Designing a nanobody against a FERM domain-containing protein

The target is a FERM domain-containing protein from a Bacteroidota bacterium: MVTHSKDFEAEVRQGWFSVRRFVKDHHGKRPDLTAVLLLIGLNEVSHASESPSKEEIVDLIHVGTCTSLSIGEHYVLKQKDNQDWPHFELDKPLPSFESMRTQETYLKYYVIQYFKSKHYISDND

The starting nanobody, numbered sequentially rather than by an antibody scheme, is: QVQLQESGGGLVQAGGSLRLSCAASGSISDVLSMGWYRQAPGKQRELVAHSFVSGRAFYADSVKGRFTISRDNAKNTVYLQMNSLKPEDTAVYYCNAFVGSSNRFFDHYWGQGTQVTVSS

Computed backbone of the complex, before any changes:
């Protein structure tokens, strides 16, 4: 059962603030985690519709989640389909978490790593 | 918690067909995708087919054109229609559901598996 150290939680809080600031500066409002996952999904699908359907929004959030967790090797991109949508295979098992909060902090960590990997935010904050 | 129950496995001759079903129950509102993995004796588990909520689907190269995944979102059930079966398709087939978002747990839930055996 995974718990997070105070240092890890502080690192995630600081990085998450930087992610939210970046998104506010570029998209005009401060996002929650679901909105950030959607933005990652939109970034990874080369020609997503300007007006995605309700189901397509769920798919994009899923893509954003798997893309972020693939940095931790939890997923491997198998192939993009004929519409350029990525599909993922589960690889490294996801940890067991003490609570929804500890799981959310874990996901935020990989969202932060995604933003660092894209040079949207600094590696040193 | 999500519970997954597979059915439809069995013994079939090469060239035959089977239809697997996987019904999800429990906290199903957070299911983002469902799919099928398989594991043959002595081999690593591999993804066979995967379906997004929208119905977009992925197939492993070894099953393209022979297998079709479908979803009935009203019943929270995913199906795998397996046609033109080959002895190489012999494996335990596992249903998998991925759940998660910023407000939910992200994890995979697995069924107990259903045996598919294809005789030559």
């Amino acid at each position: 059962m995974v718990t997070h150290s105070k240092d890890f939680e502080a690192e995630v809080r600081q990085g998450w603030f930087s992610v939210r600031r970046f998104v506010k500066d570029h998209h005009g409002k401060r996002p929650d985690l679901t909105a950030v996952l959607l933005l990652i999904g939109l970034n990874e699908v080369s020609h997503a519709s300007e007006s995605p359907s309700k189901e397509e929004i769920v798919d994009l959030i899923h893509v954003g989640t798997c893309t972020s967790l693939s940095i931790g090797e939890h997923y491997v991109l198998k192939q993009k389909d004929n519409q350029d949508w990525p599909h993922f295979e589960l690889d490294k098992p996801l940890p067991s978490f003490e609570s929804m909060r500890t799981q959310e902090t874990y996901l935020k960590y990989y969202v932060i790593q995604y933003f660092k990997s894209k040079h949207y935010i600094s590696d040193n904050d | 918690q999500v519970q997954l129950q597979e059915s439809g496995g069995g013994l079939v001759q090469a060239g035959g067909s089977l239809r697997l079903s996987c019904a999800a129950s429990g906290s199903i509102s957070d299911v983002l995708s469902m799919g099928w993995y398989r594991q043959a004796p002595g081999k690593q588990r591999e993804l066979v087919a995967h379906s997004f909520v929208s119905g977009r689907a992925f197939y492993a190269d070894s099953v393209k054109g022979r297998f079709t995944i479908s979803r009935d979102n009203a019943k929270n059930t995913v199906y795998l229609q397996m046609n033109s079966l080959k002895p190489e398709d012999t494996a335990v087939y596992y249903c998998n559901a991925f759940v998660g978002s910023s407000n939910r747990f992200f994890d995979h839930y697995w069924g107990q598996g259903t045996q598919v055996t294809v005789s030559s």

Every structure and binding outcome here is a computed prediction, and none has been measured in an experiment.

Problem. Assume F105->L is introduced in the binder's CDR3. Is binding predicted to drop?

Solution. No, it is predicted to stay level, and the parent sequence is kept. F105 lies against target S99, M100 and Q103, with a backbone hydrogen bond to Q103. Leucine instead meets target L33 and L107, so one set of contacts seems to compensate for the other.

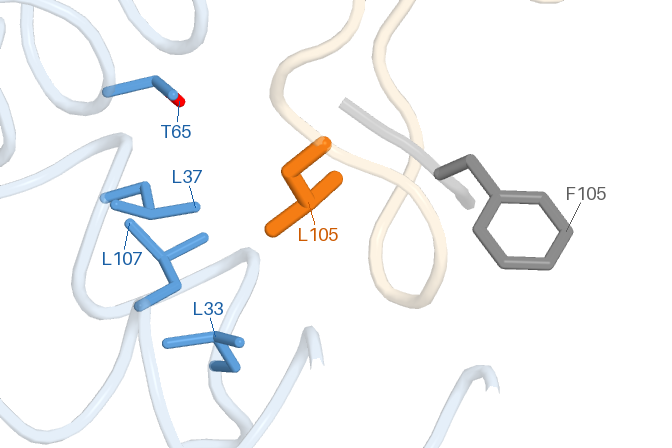
F105->L near target L33 and L107, with the old binder laid onto the new pose; the old side chain is gray, the new one orange and target residues blue. Dashes in these pictures mark polar contacts in a single prediction; the text goes by what most predictions agree on, which may be fewer bonds.

Problem. Does R56->W in CDR2 make the nanobody a weaker predicted binder?

Solution. Yes, far weaker. R56 rests on target W85, whereas the variant has no reliable placement on the target. Tryptophan may be too bulky, or the positive charge may be missed on this acidic surface.

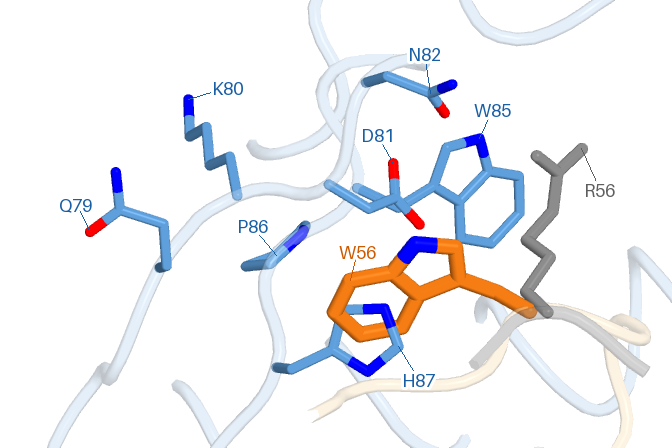
R56->W laid onto the parent's pose, near target D81, W85 and H87.

Problem. Determine whether predicted binding rises after D107->F in CDR3.

Solution. No, it falls. D107 only grazes target L94 and Q103, and phenylalanine only grazes Q103. Binder F105 loses its backbone hydrogen bond to that glutamine, suggesting that the ring disturbs the loop while gaining little itself.

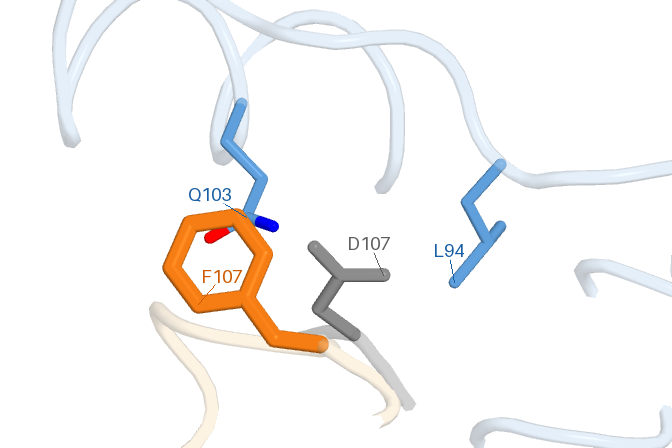
D107->F beside target L94 and Q103.

Problem. Claim: the CDR3 design F98->L/D107->P/H108->M and the parent sequence are predicted to bind about equally. True or false?

Solution. False; it is predicted to bind far worse, with no dependable pose. In the parent, F98 contacts target H62, T65 and Y75, while H108 hydrogen-bonds to Y75 and touches L90. Losing these rings could be costly, as could proline's constraint on the backbone, but the effects cannot be separated.

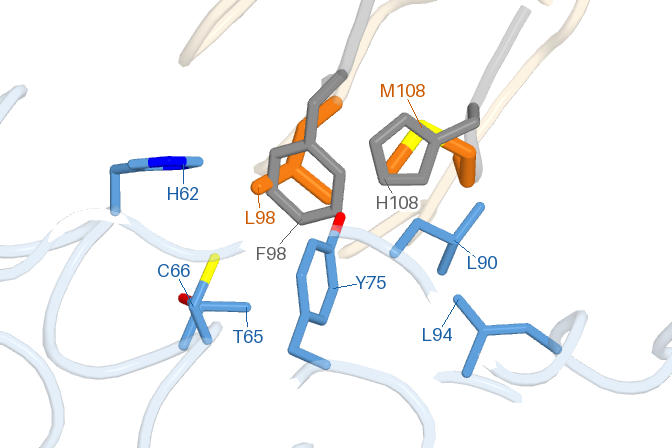
F98->L and H108->M among target H62, T65, Y75 and L90.

Problem. If you try H108->Q alone, what outcome for binding do you anticipate?

Solution. A predicted decline. Glutamine gives up target Y75 and hydrogen-bonds to the backbone of L90 instead. The pose shifts, and binder framework residues Y37 and L47 lose their hydrogen bonds to target L90 and E89. Histidine probably helps position the nanobody along this strand.

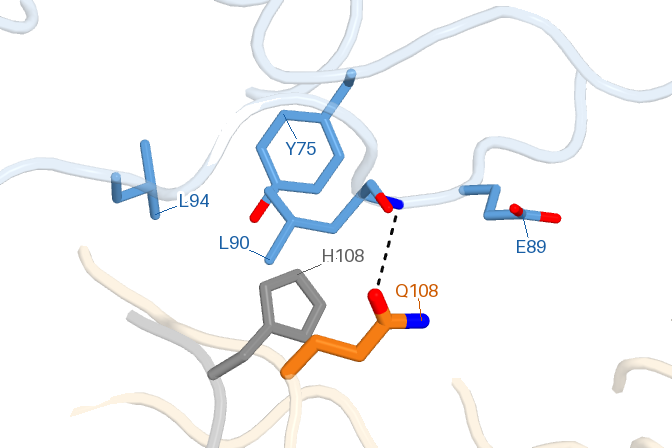
H108->Q near target Y75, E89 and L90.

Problem. Is predicted binding lower or higher after F58->Y/R104->Q, in CDR2 and CDR3?

Solution. Higher, and this design becomes the parent sequence. Tyrosine keeps phenylalanine's contacts with target K78, Q79 and H87, and glutamine, like arginine, only skims M100 and Q103. The contacts do not explain the gain, and neither substitution can be credited alone.

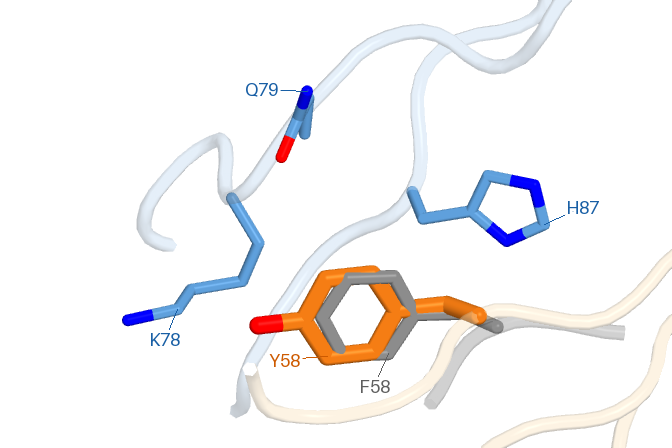
F58->Y against target K78, Q79 and H87.

Problem. Assume R56->I/H108->V is introduced. Is binding predicted to drop?

Solution. Yes, it is predicted to drop sharply. In this parent, R56 forms salt bridges with target E56 and D59 and a hydrogen bond to Q83. Isoleucine retains only the packing on W85, while valine at 108 hardly reaches target Y75 or L90. Both positions lose polar bonds that hydrocarbon side chains cannot make, a likely cause of the decline.

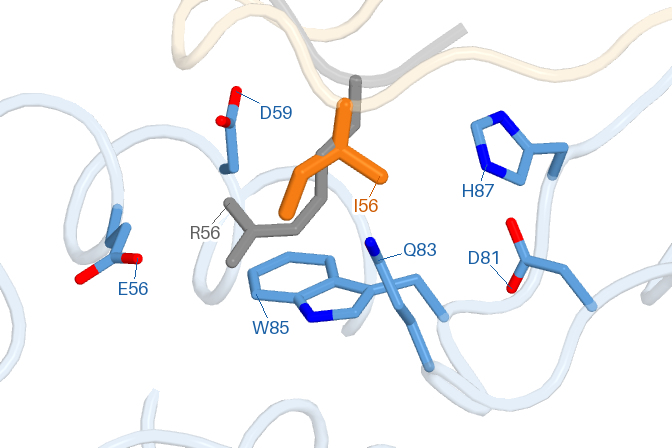
R56->I among target E56, D59, Q83 and W85.

Problem. Does S54->G/R56->K in CDR2 make the nanobody a weaker predicted binder?

Solution. Yes, much weaker. S54 hydrogen-bonds to target D59 through both side chain and backbone. The variant adopts a different pose, with G54 bonding to target L33 and K56 to D32. Keeping the positive charge is not enough here, perhaps because the serine hydroxyl and arginine's branched tip are both gone.

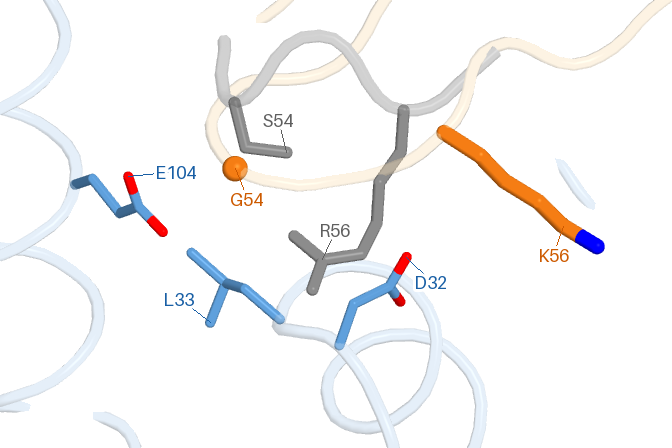
S54->G/R56->K near target D32 and L33, with the old binder laid onto the new pose.

Problem. Determine whether predicted binding rises after F52->L in CDR2.

Solution. Yes, it rises, giving a new parent sequence. F52 touches target D59, H62, V63, W85 and H87, and leucine keeps only D59, W85 and H87. However, binder H50 now packs against target H87, and binder S54 against E55. A smaller hydrophobic residue may let its neighbours settle closer.

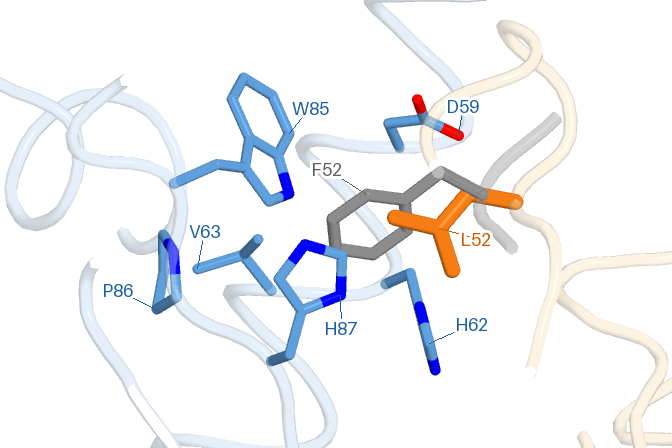
F52->L among target D59, H62, W85 and H87.

Problem. Claim: the Y58->E/Q104->K design and the parent sequence are predicted to bind about equally. True or false?

Solution. False; its predicted binding is far worse. Glutamate keeps target H87 but loses K78 and Q79, with no salt bridge to the lysine. Position 104 stays marginal, so the missing ring is the likelier cause, though it is not isolated.

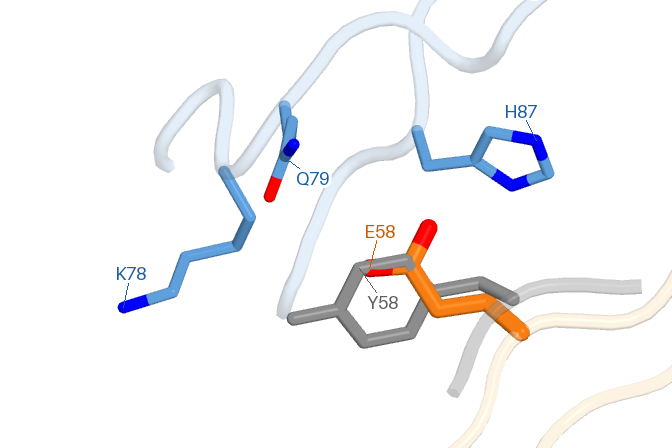
Y58->E near target K78, Q79 and H87.

Problem. If you try L52->T/S54->N, what outcome for binding do you anticipate?

Solution. A predicted decline. Threonine hydrogen-bonds to target D59 but gives up leucine's packing on W85 and H87. Asparagine keeps the backbone bond to D59 and loses the side-chain one. The new polar contact apparently does not repay these losses.

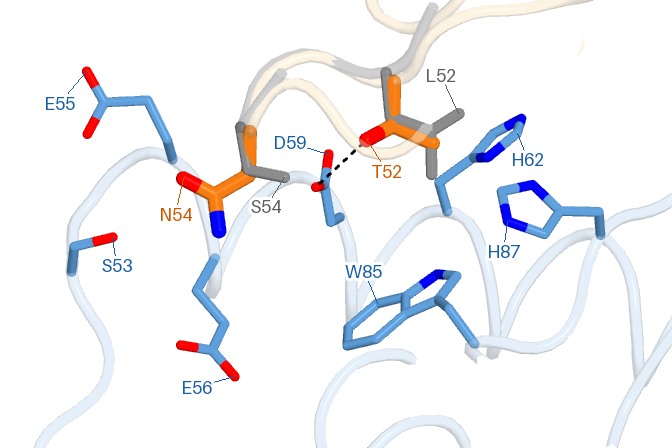
L52->T/S54->N around target E55, D59, W85 and H87.

Problem. Is predicted binding lower or higher after Y58->M/S101->D/F105->L?

Solution. Much lower. Methionine reaches the same target residues as tyrosine, CDR3 position 101 still only brushes target M100, and L105 lies against M100 and Q103. The contacts leave the drop unexplained. Since F105->L was neutral in an earlier parent, suspicion falls on the lost tyrosine ring or the added negative charge.

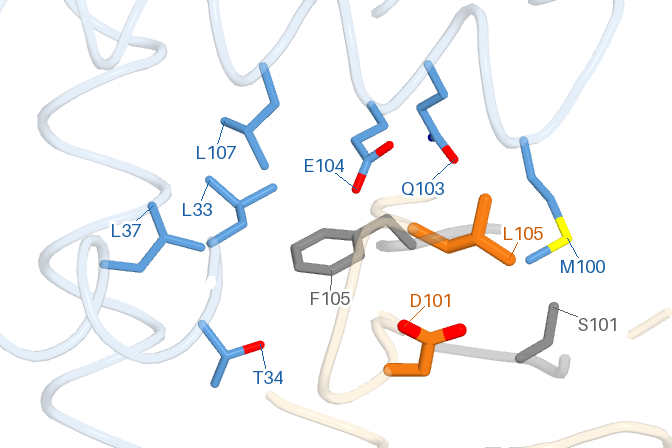
S101->D and F105->L near target M100, Q103 and E104.

Problem. Assume V53->Y/Y58->N is introduced in CDR2. Is binding predicted to drop?

Solution. Yes, it is predicted to drop steeply. Tyrosine at 53 preserves valine's contacts with target E55, V58 and D59. Asparagine at 58 hydrogen-bonds to target Q79 but lets go of K78, and the framework bonds to target E89 and L90 disappear. Either added bulk at 53 or the lost ring at 58 could unseat the binder.

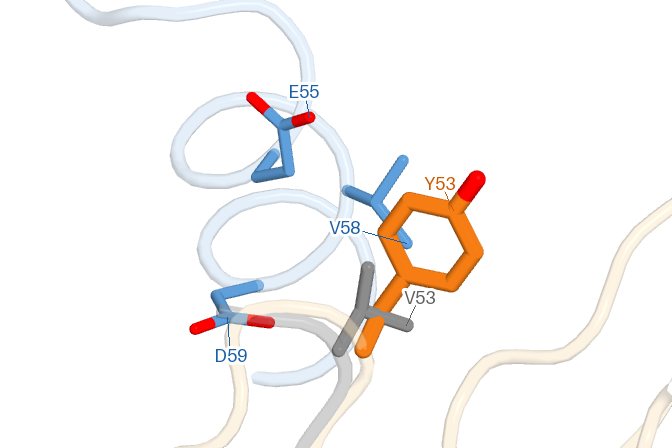
V53->Y beside target E55, V58 and D59.

Problem. Does R56->W/F105->I make the nanobody a weaker predicted binder?

Solution. Yes, far weaker. R56 and F105 lie against target W85 and Q103 respectively, but the variant cannot be placed with confidence. R56->W alone did the same earlier, so it may be sufficient here.

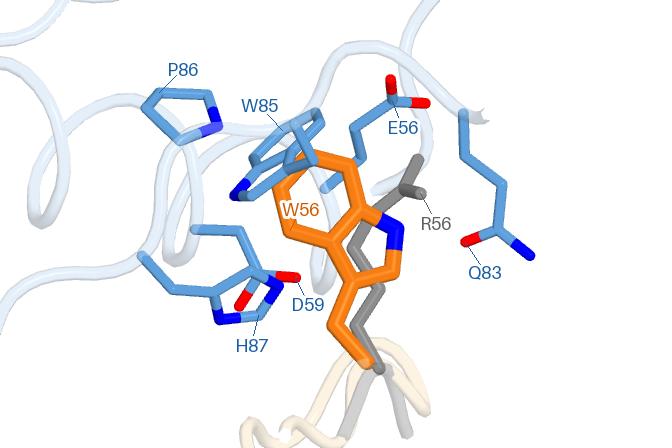
R56->W laid onto the parent's pose, near target E56, D59, Q83 and W85.

Problem. Determine whether predicted binding rises after F98->V/H108->D.

Solution. No, it falls a long way. Valine loses target H62 and scarcely reaches Y75, while aspartate keeps L90 but neither packs on nor bonds to Y75. Both rings that meet this target tyrosine are gone, and the shorter replacements probably leave it poorly covered.

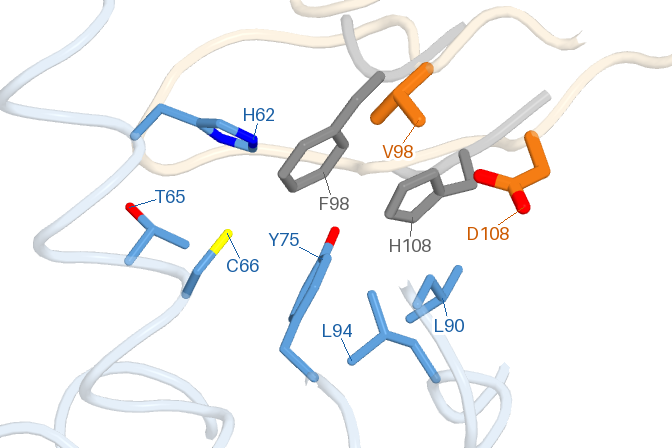
F98->V/H108->D around target H62, Y75 and L90.

Problem. Claim: the L32->F/V53->A/D107->A design and the parent sequence are predicted to bind about equally. True or false?

Solution. False; it is predicted to bind better and becomes the parent sequence. In CDR1, F32 keeps leucine's contact with target H62 and adds V58. A53 retains valine's contacts, including the backbone bond to target D59, and A107 makes no lasting contact. Broader packing at 32 or the removal of a negative charge may help, but the credit cannot be divided.

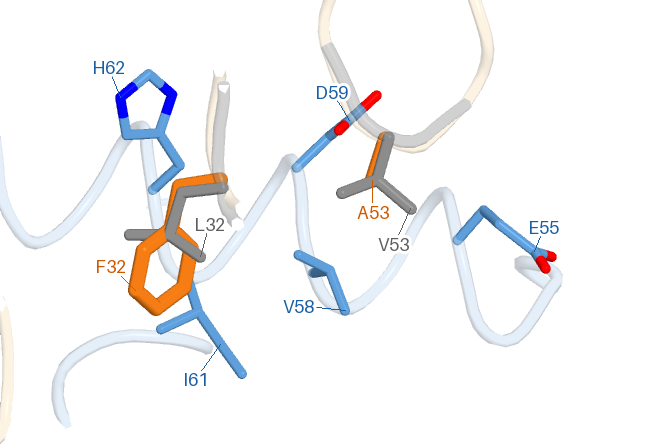
L32->F and V53->A near target E55, V58, D59 and H62.

Problem. If you try Y58->P/N103->V/F105->W, what outcome for binding do you anticipate?

Solution. A predicted decline. Tryptophan adds target T34 and L107 to phenylalanine's contacts, and CDR3 position 103 stays peripheral. Proline, however, loses target K78, and the hydrogen bonds from binder H50 to target H87 and binder L47 to target E89 vanish. These losses seem to outweigh the extra packing.

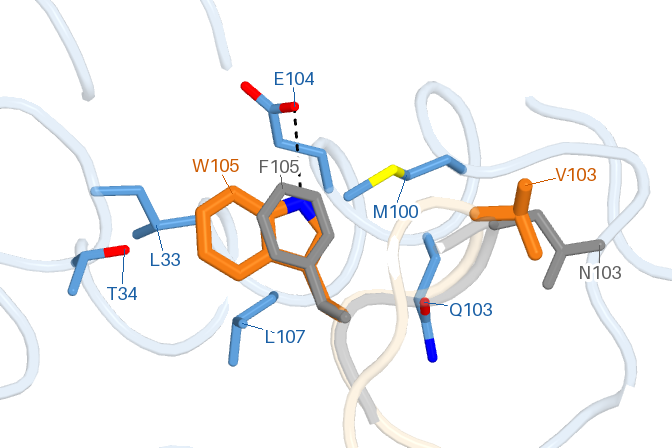
N103->V and F105->W near target L33, T34, M100 and L107.

The best design carries L32->F/F52->L/V53->A/F58->Y/R104->Q/D107->A. It has a confidently modelled interface and is predicted to bind far better than the start.

Its sequence is: QVQLQESGGGLVQAGGSLRLSCAASGSISDVFSMGWYRQAPGKQRELVAHSLASGRAYYADSVKGRFTISRDNAKNTVYLQMNSLKPEDTAVYYCNAFVGSSNQFFAHYWGQGTQVTVSS

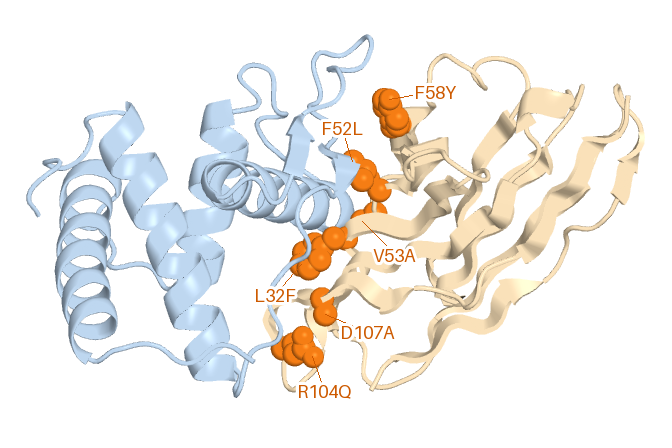
The final complex, with the target pale blue, the binder pale orange and the side chains that differ from the start as orange spheres.

For this target, the predictions favor a CDR2 with leucine at 52 against target D59 and H87, a small residue at 53, and serine at 54 bonding to D59. They favor arginine at 56, which ends up pairing with target D81, bonding to Q83 and resting on W85, and an aromatic ring at 58 against target K78 and H87. Every design that replaces that arginine or removes that ring fares worse, although most carry other substitutions too.

Elsewhere they favor binder F32 against target V58 and H62, binder F98 and H108 around target Y75, and hydrophobic residues at 105 and 106, whose backbones bond to target Q103. The framework hydrogen bonds to target E89 and L90 are worth preserving. The predictions argue against a large ring at 56 or 107, against shortening 98 and 108, and against trading the packing at 52 or 58 for a single hydrogen bond.